Our target is an Hpt domain-containing protein from Alloalcanivorax, or possibly one domain of it. The site lies on its helices, where a patch of leucine, isoleucine and methionine is bordered by polar side chains, several of them acidic.

Here is the target: MQEPAVLNDGVIAELRDIMGGDFETLVESYRQDGRQRLDALQQAIREGHAEGVRQQAHSFKGSSGNLGAQRVSALCLEMEQLARDDQVDAAGDRLAALEQAFEESCQALGAQPA

And here is our starting minibinder, 85 residues long: SGAYKPDVRRLFRLLDRARARPTARTIRALDRQLRKVRRALRAEVREERDGRRRRRARGKTGRGAAFLQFLIDLVARELERLEAQ

Predicted structure:
């Protein structure tokens, strides 16, 4: 299955228009928030806490979608669905890809022209 | 409408200041601006609702409220972290 592009250029263009010169501050806030969410997901997976995984994946999906981090959002959707079906181990199998997509998203957002 | 943009930009400038110097003054200023942006969100939601009724034939809704809510939630979470320091 082909992964979506890391970023949604249309969403990012809208955010840059809204934020103007303050876009980098937004990216840093997303980076900090996303790191915390990844840590929470890892802990919920270790505990076998399906509802914890579902809730965090659902929330991270929404945040990432609104920022334009569409690959992160797609992986969160997969994890949310797996957790909803009580398949925590399968959701855990997605965590490494999610972390990589998050890191790539933050790097690409930092490399975009101001 | 986009009238909220200056308020959002100020919110993030105040976030930068509070992040750099997390004092009672900078945190209070950030909190005050966050409340102002929440009021702007409420106004945007009302405007989108009223516009939807009048422009139903177009079938589109604005995205400003969704982006405002996302930005508000992100800053609110960071403000909590700053207050805990």
């Amino acid at each position: 299955m082909q992964e979506p592009a890391v970023l949604n250029d249309g969403v990012i263009a809208e955010l840059r228009d809204i934020m103007g010169g303050d876009f980098e501050t937004l990216v840093e806030s997303y980076r900090q928030d996303g790191r915390q969410r990844l840590d929470a997901l890892q802990q919920a997976i270790r505990e076998g806490h399906a509802e914890g995984v579902r809730q965090q994946a659902h929330s991270f999906k929404g945040s990432s979608g609104n920022l334009g981090a569409q690959r992160v959002s797609a992986l969160c959707l997969e994890m949310e669905q797996l957790a909803r079906d009580d398949q925590v181990d399968a959701a855990g199998d997605r965590l490494a890809a999610l972390e990589q997509a998050f890191e790539e998203s933050c790097q690409a957002l930092g490399a975009q022209p101001a | 409408s986009g009238a909220y943009k200056p308020d959002v930009r100020r919110l993030f400038r105040l976030l930068d200041r509070a992040r750099a110097r997390p004092t009672a003054r900078t945190i209070r200023a950030l909190d005050r601006q966050l409340r102002k942006v929440r009021r702007a969100l409420r106004a945007e939601v009302r405007e989108e609702r009223d516009g939807r009724r009048r422009r139903r034939a177009r079938g589109k809704t604005g995205r400003g409220a969704a982006f405002l809510q996302f930005l508000i939630d992100l800053v609110a979470r960071e403000l909590e972290r700053l207050e805990a320091q």

Every structure and outcome here is computed, and none is measured.

The binder uses its first and third helices. At the start, its Phe12 rests against target Met19, Thr25 and Leu26, its Phe67 against target Val11, Glu14, Leu15 and Ile18, and its Phe70 against target Leu26, Ser63, Asn66 and Leu67. All replacements are in the binder, and each mutant is built on the running best and compared with it.

## Mutant 1

Scoring phenylalanine 12 to aspartate with glutamate 78 to aspartate suggests far poorer binding. The mutant cannot be placed reliably, so we have only the old contacts to go on. Putting a charge where a ring covers target Met19 and Leu26 is probably costly, though shortening binder Glu78 may also break its hydrogen bond to target Ser29.

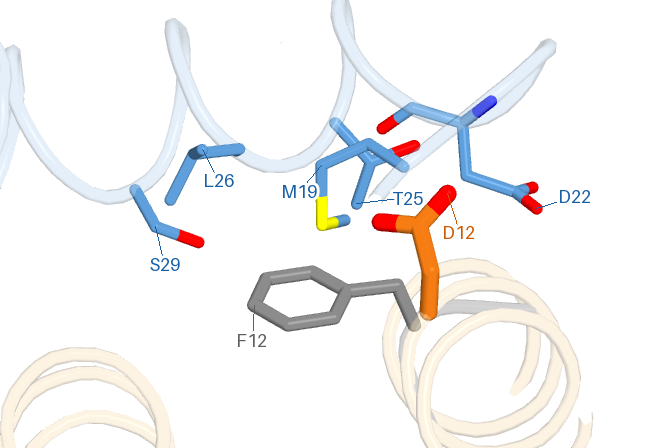
Phenylalanine 12 to aspartate, laid onto the earlier pose, with the old side chain gray, the new one orange, and target residues including Met19, Thr25 and Leu26 blue. Dashes in these pictures mark polar contacts in a single prediction; a bond that most other predictions lack is treated as absent in the text.

## Mutant 2

Incorporating arginine 13 to aspartate and arginine 77 to lysine is predicted to reduce affinity. Binder Lys77 keeps the salt bridge to target Asp33, but position 13 trades its bridge to target Asp22 for an acid facing an acid. That repulsion seems the likelier cause.

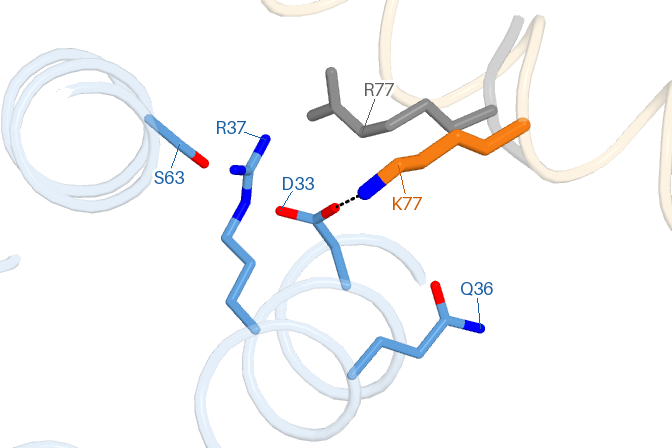
Arginine 77 to lysine, with target Asp33, Gln36 and Arg37.

## Mutant 3

The model suggests that phenylalanine 12 to glutamine with phenylalanine 67 to aspartate leaves affinity far lower than before. No dependable arrangement emerges. Both binding helices lose a ring, presumably leaving the target's hydrophobic patch poorly covered.

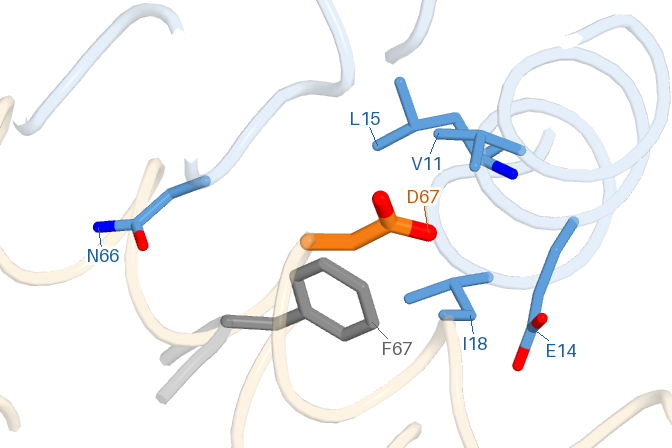
Phenylalanine 67 to aspartate, with target Val11, Glu14, Leu15 and Ile18.

## Mutant 4

For phenylalanine 70 to tyrosine with leucine 79 to tyrosine, the affinity prediction is a steep decline from the running best. Binder Tyr70 loses target Leu26, while position 79 stays off the interface. The added hydroxyl at 70 may fit badly, but we cannot exclude an effect of 79 on the binder's fold.

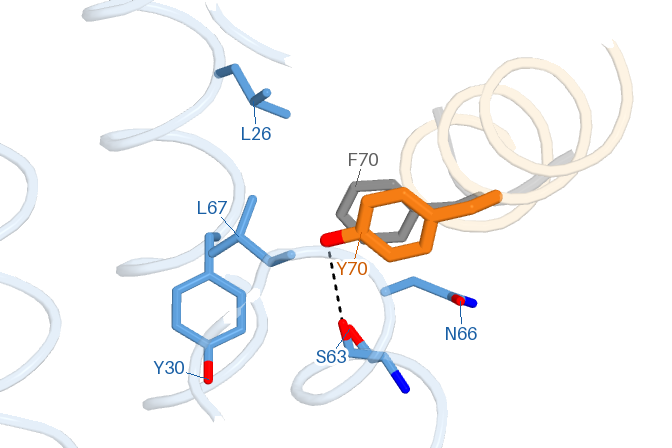
Phenylalanine 70 to tyrosine, with target Leu26, Ser63, Asn66 and Leu67.

## Mutant 5

Our model suggests that arginine 13 to glutamate with phenylalanine 70 to aspartate hinders recognition of the target. Again an acid faces target Asp22. Binder Asp70 hydrogen-bonds to target Asn66 but gives up the ring's other contacts, and the new bond apparently cannot pay for these losses.

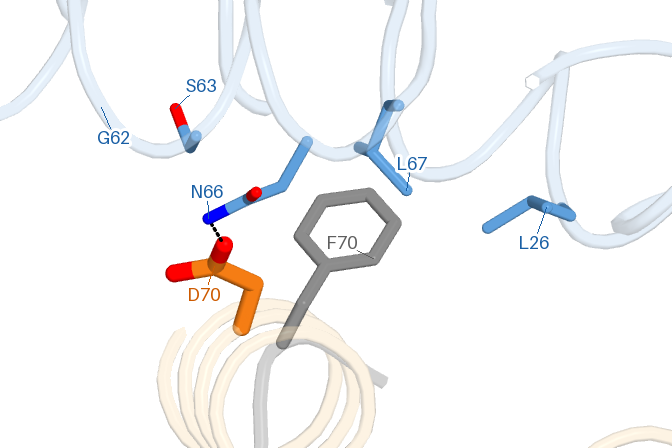
Phenylalanine 70 to aspartate, with target Leu26, Ser63 and Asn66.

## Mutant 6

Scoring lysine 5 to leucine with phenylalanine 70 to isoleucine suggests much poorer binding. The binder's salt bridge from Lys5 to target Asp17 goes, though its Arg9 takes over as the pose shifts. Binder Ile70 reaches only target Asn66, so being hydrophobic may not be enough here without a ring's reach.

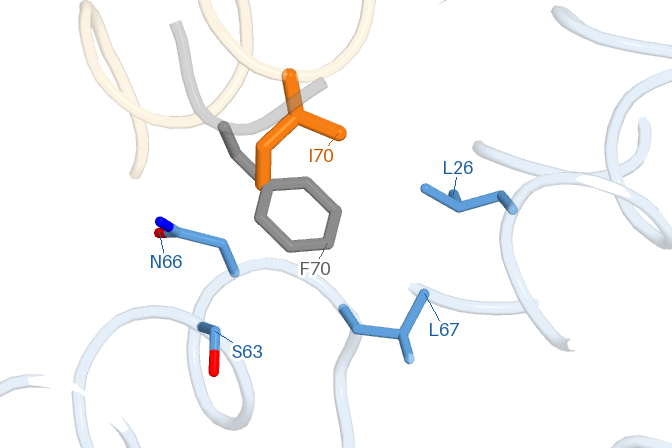
Phenylalanine 70 to isoleucine, with target Leu26, Ser63, Asn66 and Leu67.

## Mutant 7

Incorporating arginine 19 to leucine and leucine 71 to phenylalanine is expected to cut affinity sharply. The binder's placement becomes uncertain. Leucine cannot make the arginine's hydrogen bond to target Ser29, and a ring at 71 may crowd target Met19 and Leu26.

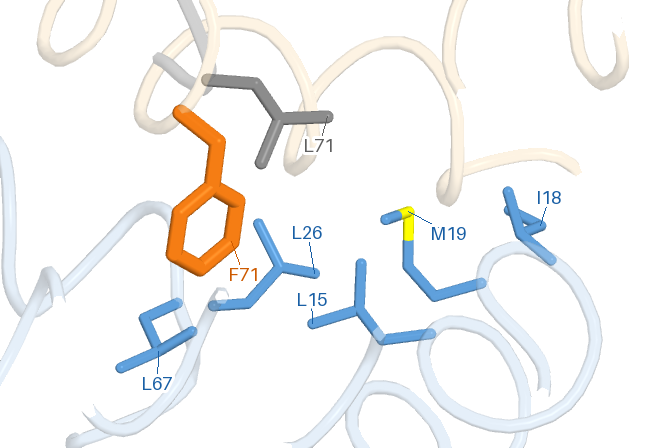
Leucine 71 to phenylalanine, with target Met19 and Leu26.

## Mutant 8

The model suggests that glycine 51 to proline with threonine 61 to phenylalanine leaves affinity higher than before. Binder Phe61 lies against target Ile18, where threonine had no lasting contact. Covering that nonpolar side chain plausibly helps, although binder Pro51, away from the target, could contribute through the backbone.

The pose also shifts. Binder Arg9 now pairs with target Asp22, binder Phe67 sits among target Leu26, Tyr30, Ser63, Asn66 and Leu67, and binder Phe70 meets target Asp33 and Ser63. We carry both replacements forward.

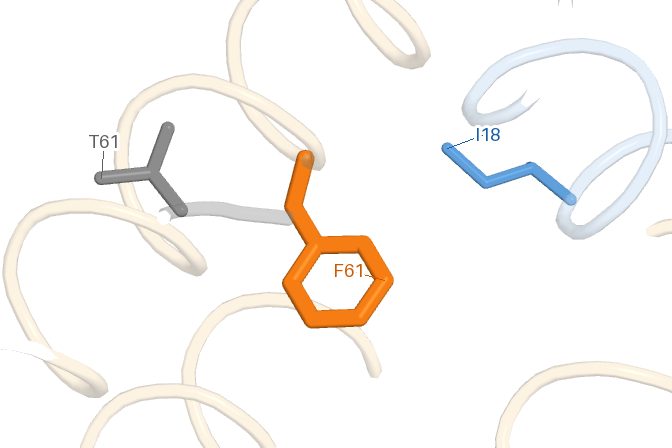
Threonine 61 to phenylalanine beside target Ile18, with the old binder laid onto the new pose.

## Mutant 9

For arginine 53 to glutamate with leucine 68 to methionine, predicted affinity shows no real departure from the running best. Binder position 53 stays clear of the target, and methionine meets target Met19 as leucine does, apparently an even trade. Neither replacement is kept.

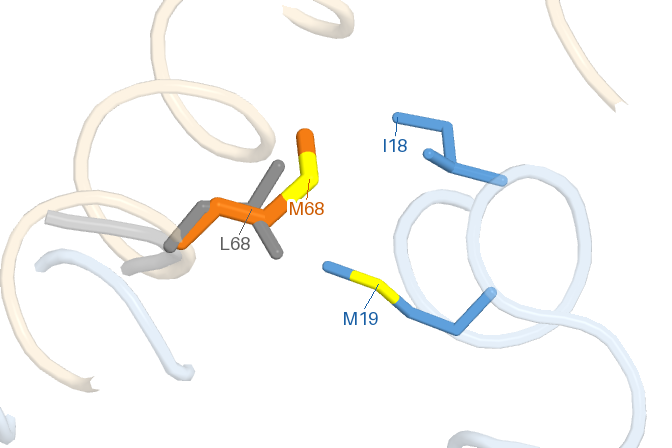
Leucine 68 to methionine, with target Ile18 and Met19.

## Mutant 10

Our model suggests that arginine 9 to lysine with phenylalanine 70 to glutamine severely hinders recognition. The shorter lysine only grazes target Asp22, losing the salt bridge despite its charge. Binder Gln70 hydrogen-bonds to the backbone of target Ser63 but leaves target Asp33. Lost reach at either position could be responsible.

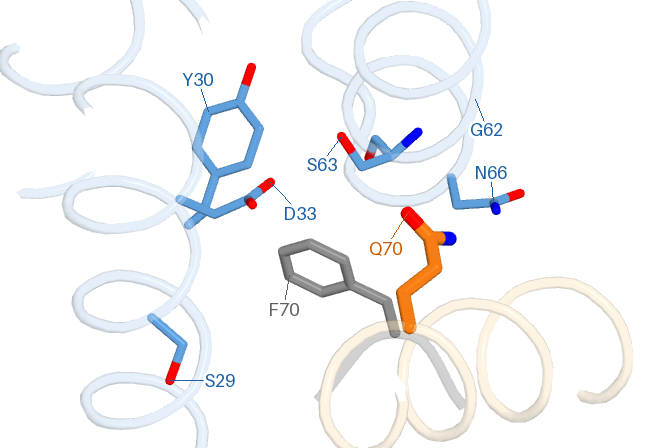
Phenylalanine 70 to glutamine, with target Tyr30, Asp33 and Ser63.

## Mutant 11

Scoring phenylalanine 67 to valine with phenylalanine 70 to asparagine suggests far poorer binding. In a shifted pose, the valine touches only target Leu15 and the asparagine only target Asn66. These smaller side chains probably cannot fill the space the rings vacate.

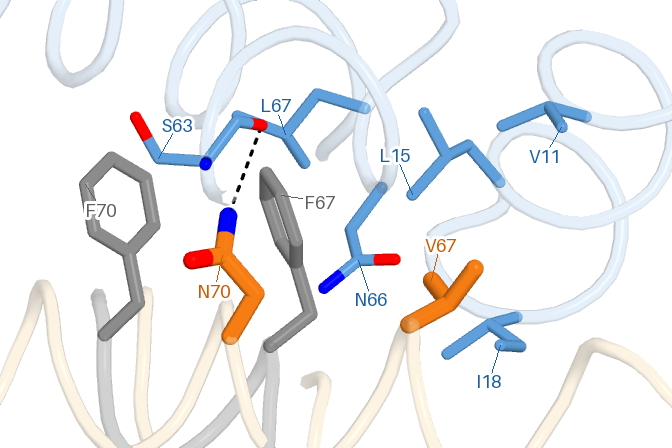
Phenylalanine 67 to valine and phenylalanine 70 to asparagine near target Leu15 and Asn66, with the old binder laid onto the new pose.

## Mutant 12

Incorporating arginine 19 to phenylalanine and phenylalanine 70 to serine is predicted to reduce affinity greatly. We get no trustworthy structure of the complex. Binder Arg19 only skims the target in the running best, so suspicion falls on the missing ring at 70, though neither change is tested alone.

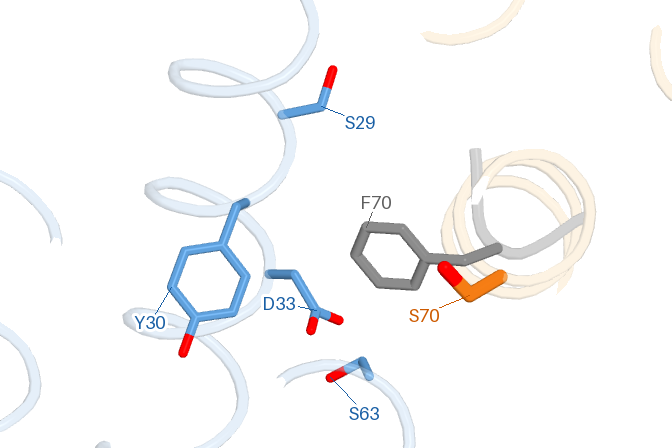
Phenylalanine 70 to serine, with target Tyr30, Asp33 and Ser63.

## Mutant 13

The model suggests that leucine 68 to valine with arginine 77 to aspartate leaves affinity lower than before. Valine scarcely reaches target Met19, and the charge reversal removes the salt bridge to target Asp33. New packing elsewhere seems insufficient to compensate.

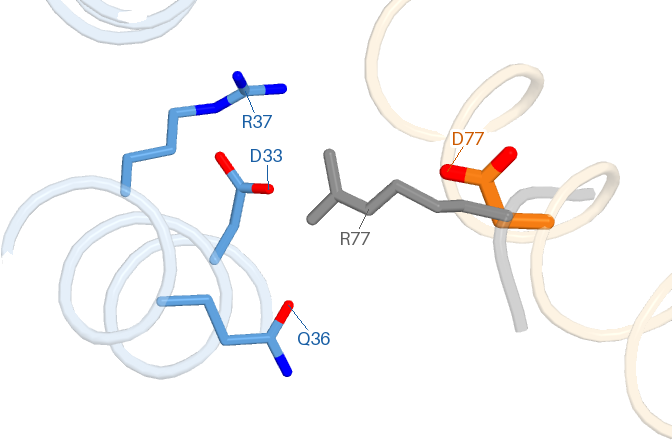
Arginine 77 to aspartate, with target Asp33, Gln36 and Arg37.

## Mutant 14

For glycine 64 to alanine with phenylalanine 67 to leucine, the affinity prediction is an improvement over the running best. Alanine, which generally favors helices, sets its methyl against target Ile18. Binder Leu67 gives up target Tyr30 and Ser63 but gains target Leu15, and binder Phe70 and Leu71 now reach target Leu26. Perhaps the smaller leucine lets its neighbors settle in. Both replacements are carried forward.

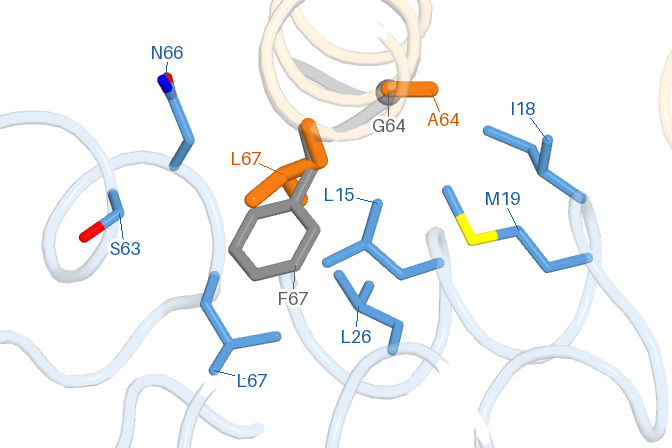
Phenylalanine 67 to leucine and glycine 64 to alanine, with target Leu15, Ile18 and Leu26.

## Mutant 15

Our model suggests that phenylalanine 61 to arginine with leucine 71 to valine strongly hinders recognition. Arginine lets go of target Ile18, valine hardly reaches target Leu26, and the binder shifts. Losing hydrophobic cover at either spot could explain the drop.

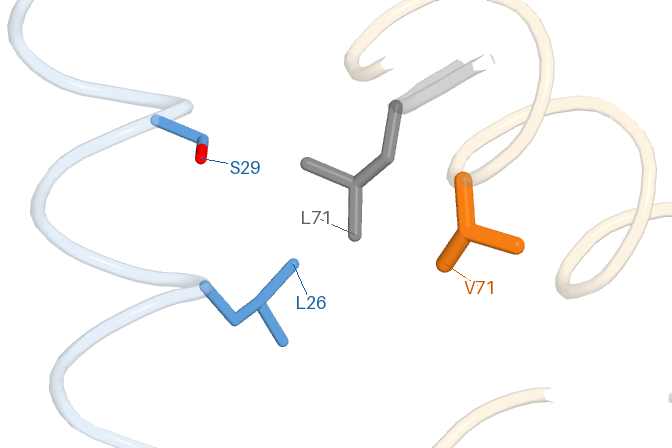
Leucine 71 to valine, with target Leu26 and Ser29.

## Mutant 16

Scoring arginine 9 to threonine with alanine 64 to glutamine suggests poorer binding. Glutamine still touches target Ile18, but threonine loses the salt bridge to target Asp22, and binder Lys5 parts from target Asp17. Weaker charge pairing is a plausible cause.

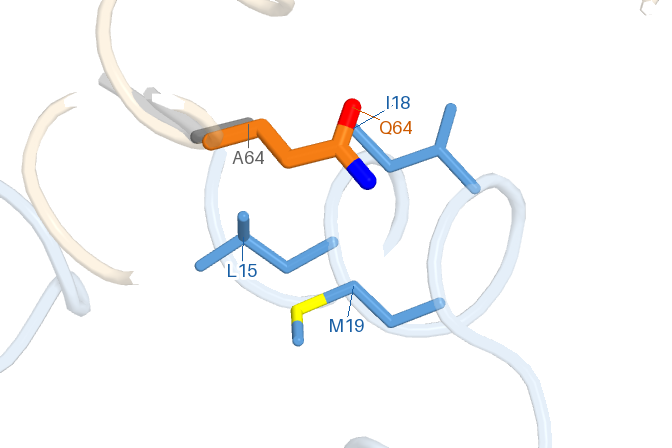
Alanine 64 to glutamine, with target Leu15, Ile18 and Met19.

## Mutant 17

Incorporating leucine 67 to methionine and phenylalanine 70 to tryptophan is expected to leave affinity about the same. Methionine keeps most of leucine's partners, while tryptophan keeps phenylalanine's and adds target Ser29. A larger ring seems tolerated in this pairing, but the running best stands.

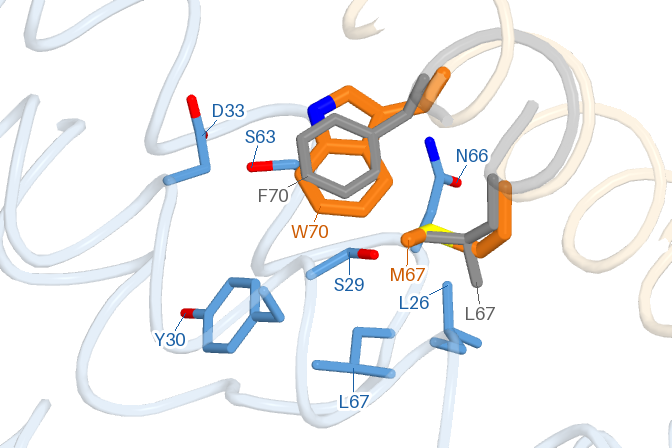
Phenylalanine 70 to tryptophan and leucine 67 to methionine, with target Leu26, Ser29, Tyr30 and Asn66.

## Mutant 18

The model suggests that alanine 29 to arginine with leucine 67 to arginine leaves affinity far lower than before. Binder position 29, on the second helix, stays off the interface. Binder Arg67 loses target Leu26 and Leu67, the pose moves, and salt bridges to target Asp17 and Asp22 break. This nonpolar spot probably resists burying a charge.

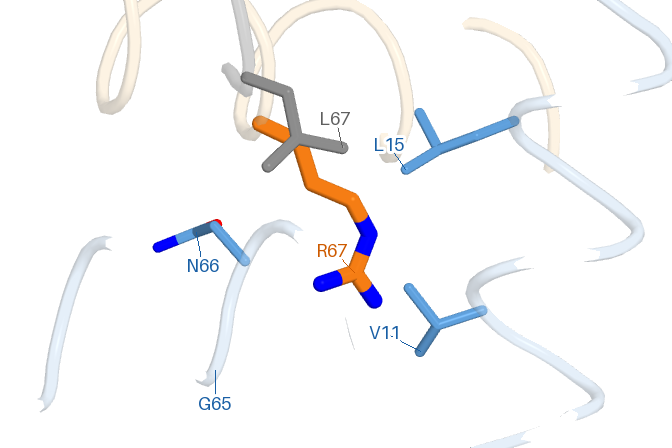
Leucine 67 to arginine near target Val11, Leu15 and Asn66, with the old binder laid onto the new pose.

## What this target wants

The overall best is mutant 14, predicted to bind far better than the start, with a confidently modelled interface. It carries glycine 51 to proline, threonine 61 to phenylalanine, glycine 64 to alanine and phenylalanine 67 to leucine.

Here is its sequence: SGAYKPDVRRLFRLLDRARARPTARTIRALDRQLRKVRRALRAEVREERDPRRRRRARGKFGRAAALLQFLIDLVARELERLEAQ

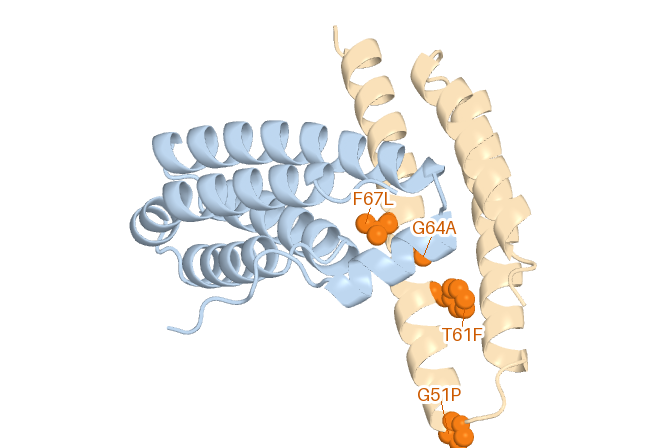
The final complex, with the target pale blue, the binder pale orange, and side chains that differ from the start as orange spheres.

Because the replacements come in pairs, our reading of any single position is an inference. The predictions favor a hydrophobic center on the binder: phenylalanine at 12 over target Met19, leucine or methionine at 67 and 68, and leucine at 71 with phenylalanine or tryptophan at 70, both against target Leu26. They also favor covering target Ile18, here with binder Phe61 and Ala64.

Around that center, they favor positive side chains that reach the target's acids, with binder Lys5, Arg9, Arg63 and Arg77 meeting target Asp17, Asp22, Glu14 and Asp33 respectively. They count against acids at binder positions 13 and 77, against small, polar or charged substitutes at 12, 67 and 70, and against either valine or phenylalanine at 71.